Student: The target is a PilZ domain-containing protein from Leptospira.

Target sequence: MRERRQSERIYSEELCKFKVIIRSSTSVFNGFIMNISDIGVAVVSTIQSEDNIIVGEVISGQIQFPDSWDKLKFDGVIARKDYVSNDDCDSLILGIKFSNRITLPPNILKLALFVGGR

Starting nanobody, numbered sequentially along its chain: QVQLVESGGGLAKPGGSLRLSCVATGTTGTIVLMGWYRQAPGKDRELVAEILSSVSTNYADSVKGRFTISRDDAKNAVYLQMSDLKSEDTAVYYCNIVVIKIRGGIPLAPEYWGQGTRVTVSS

Tutor: Every structure and outcome here is a computed prediction, with nothing measured in a lab.

Student: What does V55A do in the binder's CDR2?

Tutor: Predicted binding is reduced. Val55 rests against the target's loop at Asp67, Ser68 and Trp69, and with alanine the model cannot place the binder reliably. Alanine is probably too small to cover that surface. The starting design remains the running best.

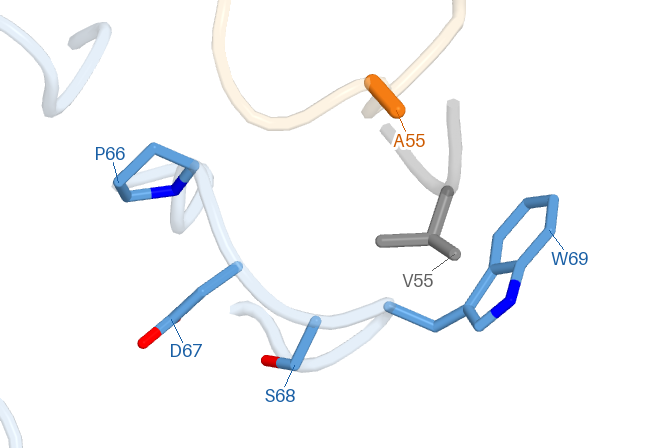
V55A is overlaid on the earlier pose, with the old side chain gray, the new one orange, and target Pro66, Asp67, Ser68 and Trp69 blue. The close-ups each come from a single predicted structure, whose polar contacts are dashed; the text follows the consensus of the predictions, so the two can differ.

Student: And P107T, in CDR3?

Tutor: Predicted binding is essentially unchanged. Threonine meets target Met34 and Val44 just as proline does, which suggests that this hydrophobic contact does not depend on the proline ring. The substitution is not carried forward.

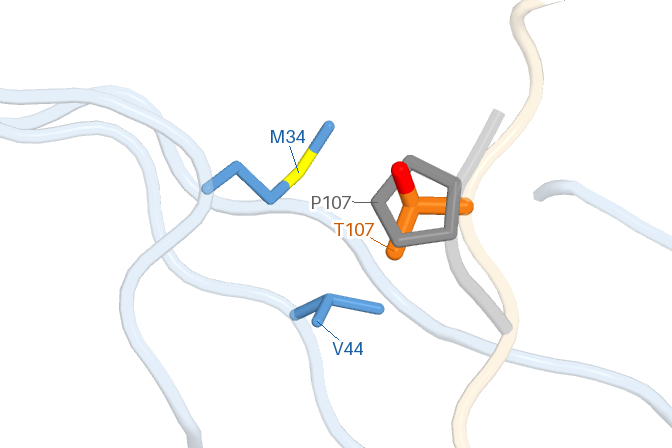
P107T is shown beside target Met34 and Val44.

Student: How about I100L, in the same loop?

Tutor: Computed binding goes down. Ile100 lies against target Cys16 and Phe32, while the leucine design has no dependable placement. Leucine is equally large and similarly hydrophobic but branches farther from the backbone, so shape seems to matter here.

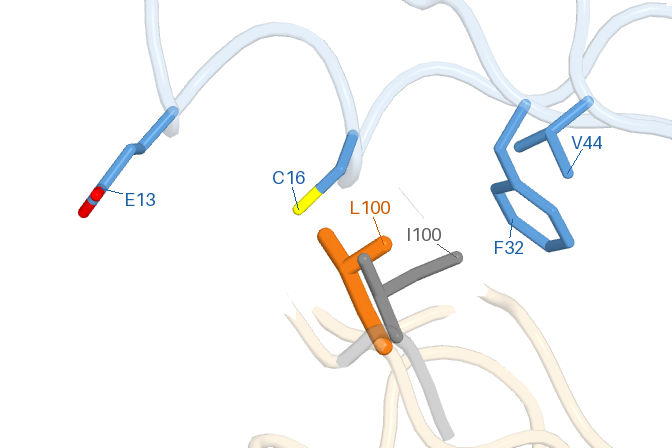
I100L is laid onto the earlier pose near target Glu13, Cys16, Phe32 and Val44.

Student: What happens with V98G?

Tutor: This design is less likely to bind, by the model. Val98 in CDR3 contacts target Phe32 and Thr46, and with glycine the binding arrangement is uncertain. Removing the side chain takes away nonpolar surface and frees the backbone, and either could be responsible.

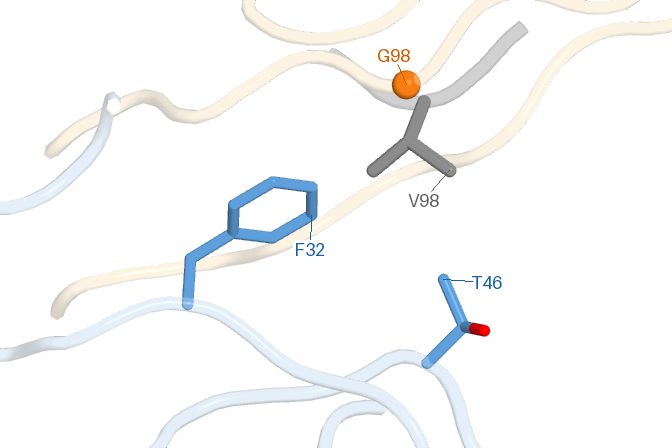
V98G appears with target Phe32 and Thr46.

Student: What about L33M, in CDR1?

Tutor: It reduces predicted binding. The binder's Leu33 also leans on target Phe32, and the methionine design does not settle into a trustworthy position. A branched hydrophobic side chain may fit that aromatic ring better than a longer, more flexible one.

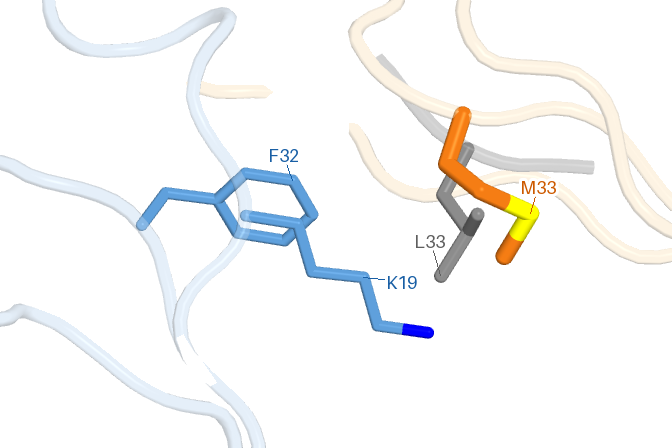
L33M is drawn near target Lys19 and Phe32.

Student: How does E111Q in CDR3 fare?

Tutor: Predicted binding is improved. Both glutamate and glutamine touch target Thr46, so the contacts do not explain the gain. Glutamine keeps nearly the same shape without the negative charge, which might make it easier to hold partly out of water. This design becomes the running best, and E111Q is carried forward.

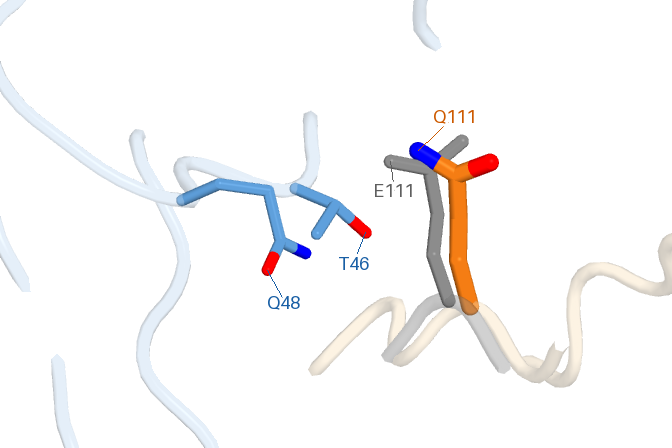
E111Q is shown with target Thr46 and Gln48.

Student: On that background, what does V55W do?

Tutor: Computed binding goes down sharply. In the running best, Val55 sits against target Asp67 and Ser68, and with tryptophan the model finds no convincing arrangement. The large ring may not fit beside that loop. Together with the alanine result, this suggests a narrow preference for size.

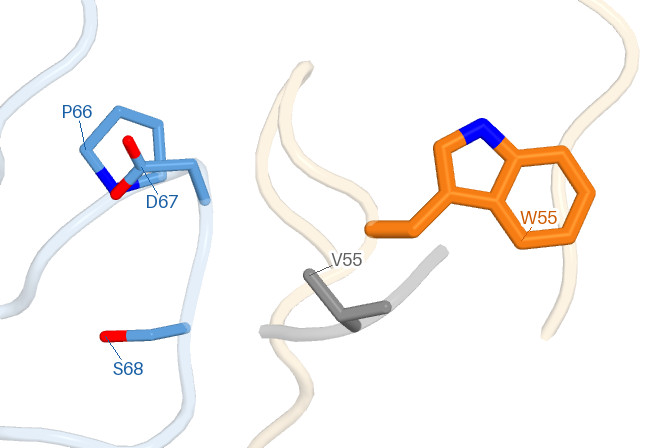
V55W is overlaid on the earlier pose beside target Pro66, Asp67 and Ser68.

Student: And L33R?

Tutor: The design is much less likely to bind, by the model. Leu33 offers a nonpolar surface to target Phe32, whereas the arginine design cannot be positioned with confidence. Arginine is long and flexible like methionine, and it may also bring an unwelcome positive charge toward target Lys19.

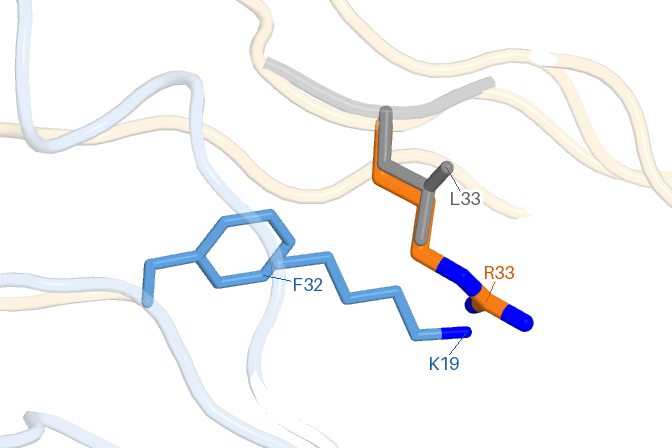
L33R is laid onto the earlier pose with target Lys19 and Phe32.

Student: What if E50Q and S53L are made together in CDR2?

Tutor: Predicted binding is greatly reduced. Glu50 forms a salt bridge with target Lys19, and Ser53 hydrogen-bonds to the backbone of target Pro66. The new complex is too uncertain to read, but glutamine lacks the charge for the salt bridge and leucine lacks the hydroxyl for the hydrogen bond. Either substitution, or both, could be responsible.

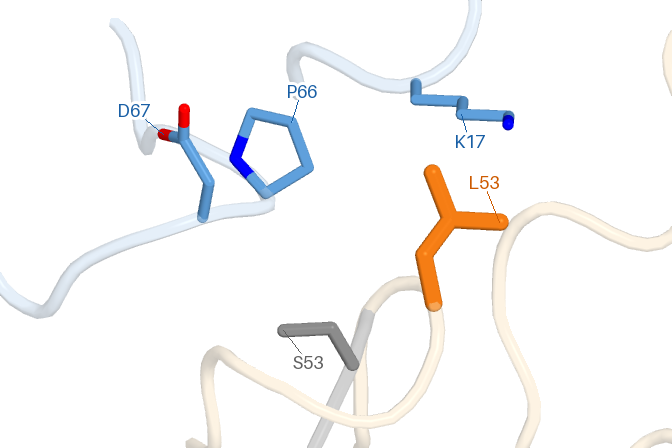
S53L is overlaid on the earlier pose near target Lys17, Pro66 and Asp67.

Student: What comes of V55G?

Tutor: Computed binding falls a long way. Glycine has no side chain to replace valine against target Asp67 and Ser68, and the binder's position becomes unclear. Alanine, tryptophan and glycine all do worse than valine, so a compact, branched side chain appears to suit this spot.

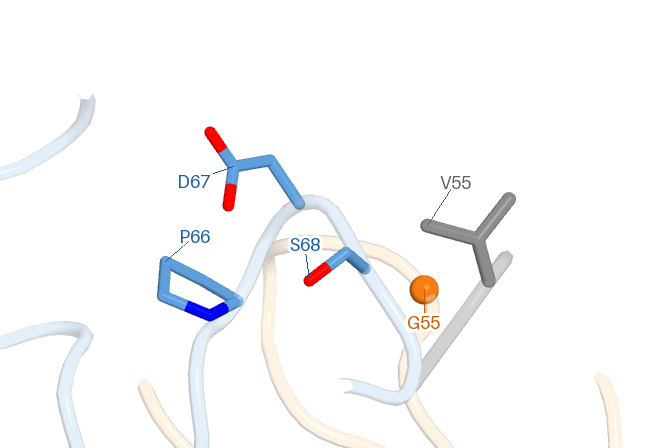
V55G is laid onto the earlier pose beside target Pro66, Asp67 and Ser68.

Student: And L52I, nearby in CDR2?

Tutor: Predicted binding is reduced. Leu52 lies along target Lys19 and Gln64, while isoleucine touches target Pro66 instead. The binder's Val32 also loses its contact with target Lys17. Branching next to the backbone apparently redirects the side chain away from the nonpolar stems of lysine and glutamine that leucine reaches.

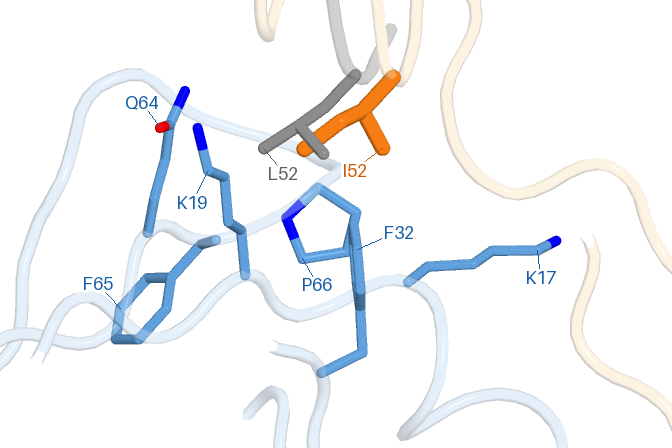
L52I is shown among target Lys17, Lys19, Phe32, Gln64, Phe65 and Pro66.

Student: What does A109Q do in CDR3?

Tutor: By the model, it makes binding far less likely. Ala109 nestles against target Val44, and its backbone hydrogen-bonds to target Thr46 and Ser91. No reliable arrangement emerges with glutamine. Where the backbone comes this close to the target, there is probably little room for a longer side chain.

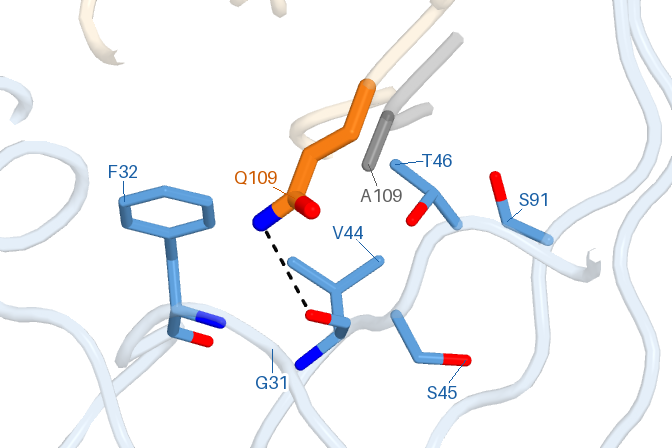
A109Q appears with target Gly31, Phe32, Val44, Ser45, Thr46 and Ser91.

Student: How does I100L behave now that Gln111 is present?

Tutor: Computed binding goes down again, this time steeply. Ile100 still contacts target Cys16 and Phe32 in the running best, and leucine again leaves the placement in doubt. Seeing the same direction on both backgrounds strengthens the inference that this patch prefers isoleucine's shape.

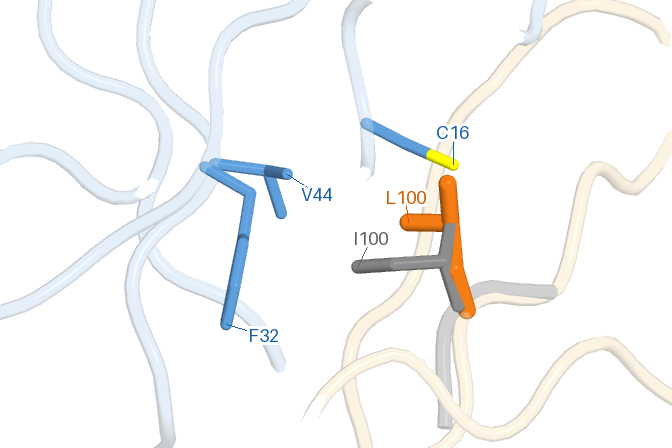
I100L is drawn with target Cys16, Phe32 and Val44.

Student: What about P107F?

Tutor: Computed binding goes up. In the running best, Pro107 contacts target Met34, Val44 and Ile93, and phenylalanine keeps Met34 and Val44. Elsewhere in CDR3, Ile102 gains a contact with target Glu13, and Ile106 loses its contact with target Val84.

The aromatic ring may cover this hydrophobic surface more fully than proline or threonine, though the adjustment of the loop could also contribute. The running best now carries P107F and E111Q.

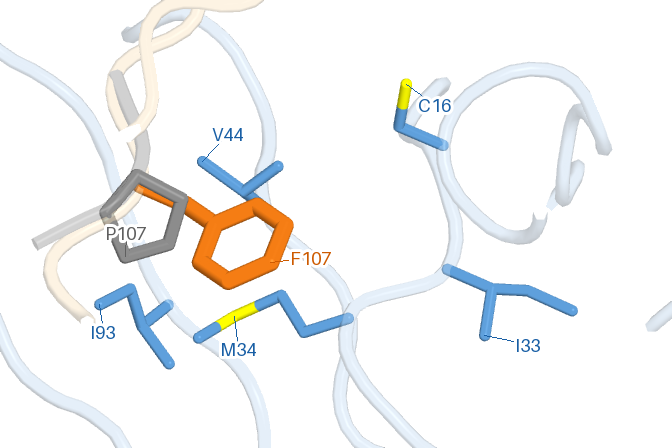
P107F is shown near target Cys16, Ile33, Met34, Val44 and Ile93.

Student: And P110T, farther along CDR3?

Tutor: Predicted binding is strongly reduced. Pro110 rests on target Cys89, but the threonine design binds in a different orientation in the model, with Thr110 hydrogen-bonded to target Glu13. That bond belongs to a rearranged complex, so it cannot be counted as an addition to the old interface. Threonine's branch beside the backbone may suit the original loop shape poorly.

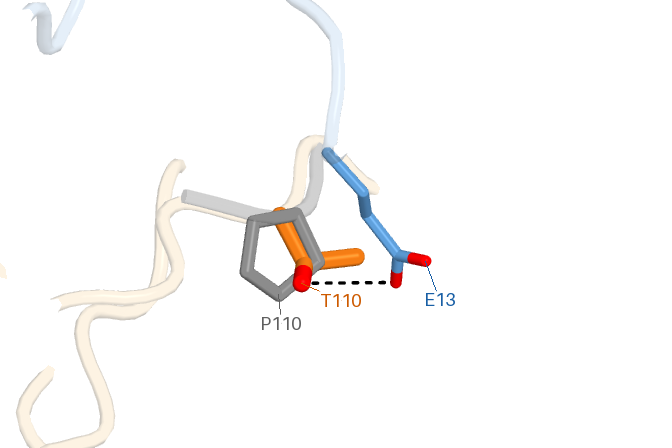
P110T is shown with target Glu13, with the old binder laid onto the new pose.

Student: What happens when S54G in CDR2 is paired with P110S?

Tutor: This design is more likely to bind, by the model. Ser54 has no consistent target contact, and Gly54 only grazes target Pro66. Ser110 brushes target Thr46 and Cys89, where proline sat more firmly on Cys89. The binder's Thr30 and Ser53 gain contacts with target Lys17, and Leu52 reaches target Pro66. Meanwhile, binder Val32, Val98 and Ala109 lose their contacts with target Lys17, Phe32 and Val44, respectively.

Glycine may let CDR2 settle differently, and unbranched serine may fit where threonine does not, but neither substitution can be credited alone. Both join the running best.

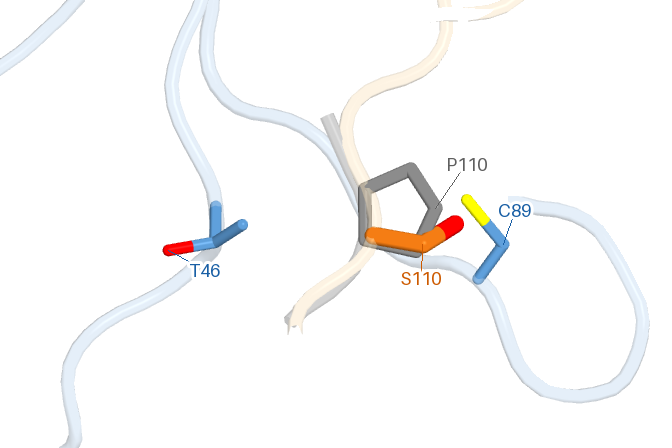
P110S appears beside target Thr46 and Cys89.

Student: What does S53R do to that design?

Tutor: Computed binding drops markedly. Ser53 now lies against target Lys17. Arginine keeps that contact but puts its positive charge close to the lysine's, and the binder's Thr30 loses touch with target Cys16 and Lys17. Charge repulsion is a likely cause, perhaps along with the added bulk. Ser53 stays.

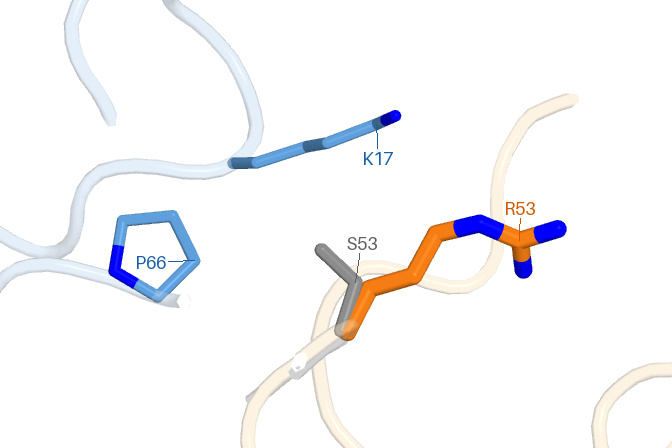
S53R is drawn with target Lys17 and Pro66.

Student: Which design is best overall?

Tutor: It is the one carrying S54G, P107F, P110S and E111Q. Its predicted binding is greatly improved over the start, and the model is confident about its interface.

Final sequence: QVQLVESGGGLAKPGGSLRLSCVATGTTGTIVLMGWYRQAPGKDRELVAEILSGVSTNYADSVKGRFTISRDDAKNAVYLQMSDLKSEDTAVYYCNIVVIKIRGGIFLASQYWGQGTRVTVSS

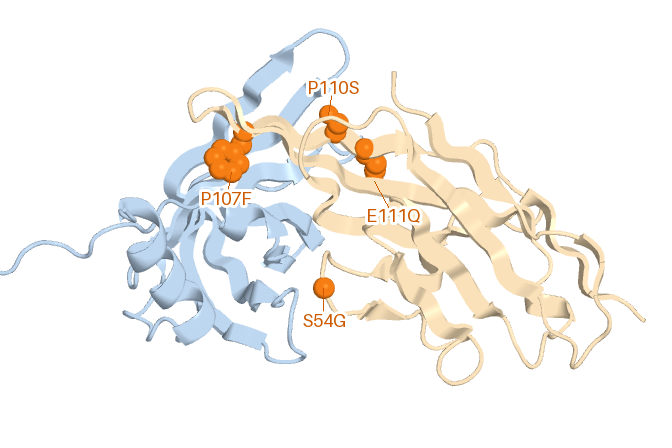
The whole final complex shows the target in pale blue and the binder in pale orange, with side chains that differ from the start as orange spheres.

Student: So what does this target want from a binder?

Tutor: The predictions favor closely fitted hydrophobic side chains over target Cys16 and Phe32, supplied by the binder's Val32, Leu33 and Ile100. They also prefer valine to glycine at binder position 98. Target Met34 and Val44 suit an aromatic side chain at 107, while binder Leu108 covers target Val84. A small residue at 109 appears to let the backbone hydrogen-bond to target Ser91, and neutral glutamine is favored over glutamate at 111.

In CDR2, the favored design keeps acidic Glu50 opposite target Lys19, Leu52 along target Lys19, Gln64 and Pro66, and small, uncharged Ser53 beside target Lys17. Compact Val55 and Ser56 hydrogen-bond to the backbone of the target's loop around Pro66, and Asn58 hydrogen-bonds to target Gln64. Gly54 and the CDR3 residue Ser110 are supported only as a pair.

The predictions argue against a positive charge beside target Lys17, long flexible side chains at binder positions 33 and 109, threonine at 110, and shrinking or greatly enlarging Val55. Even exchanging leucine and isoleucine at 52 or 100 reduces computed binding, so shape appears to count there as well as hydrophobicity.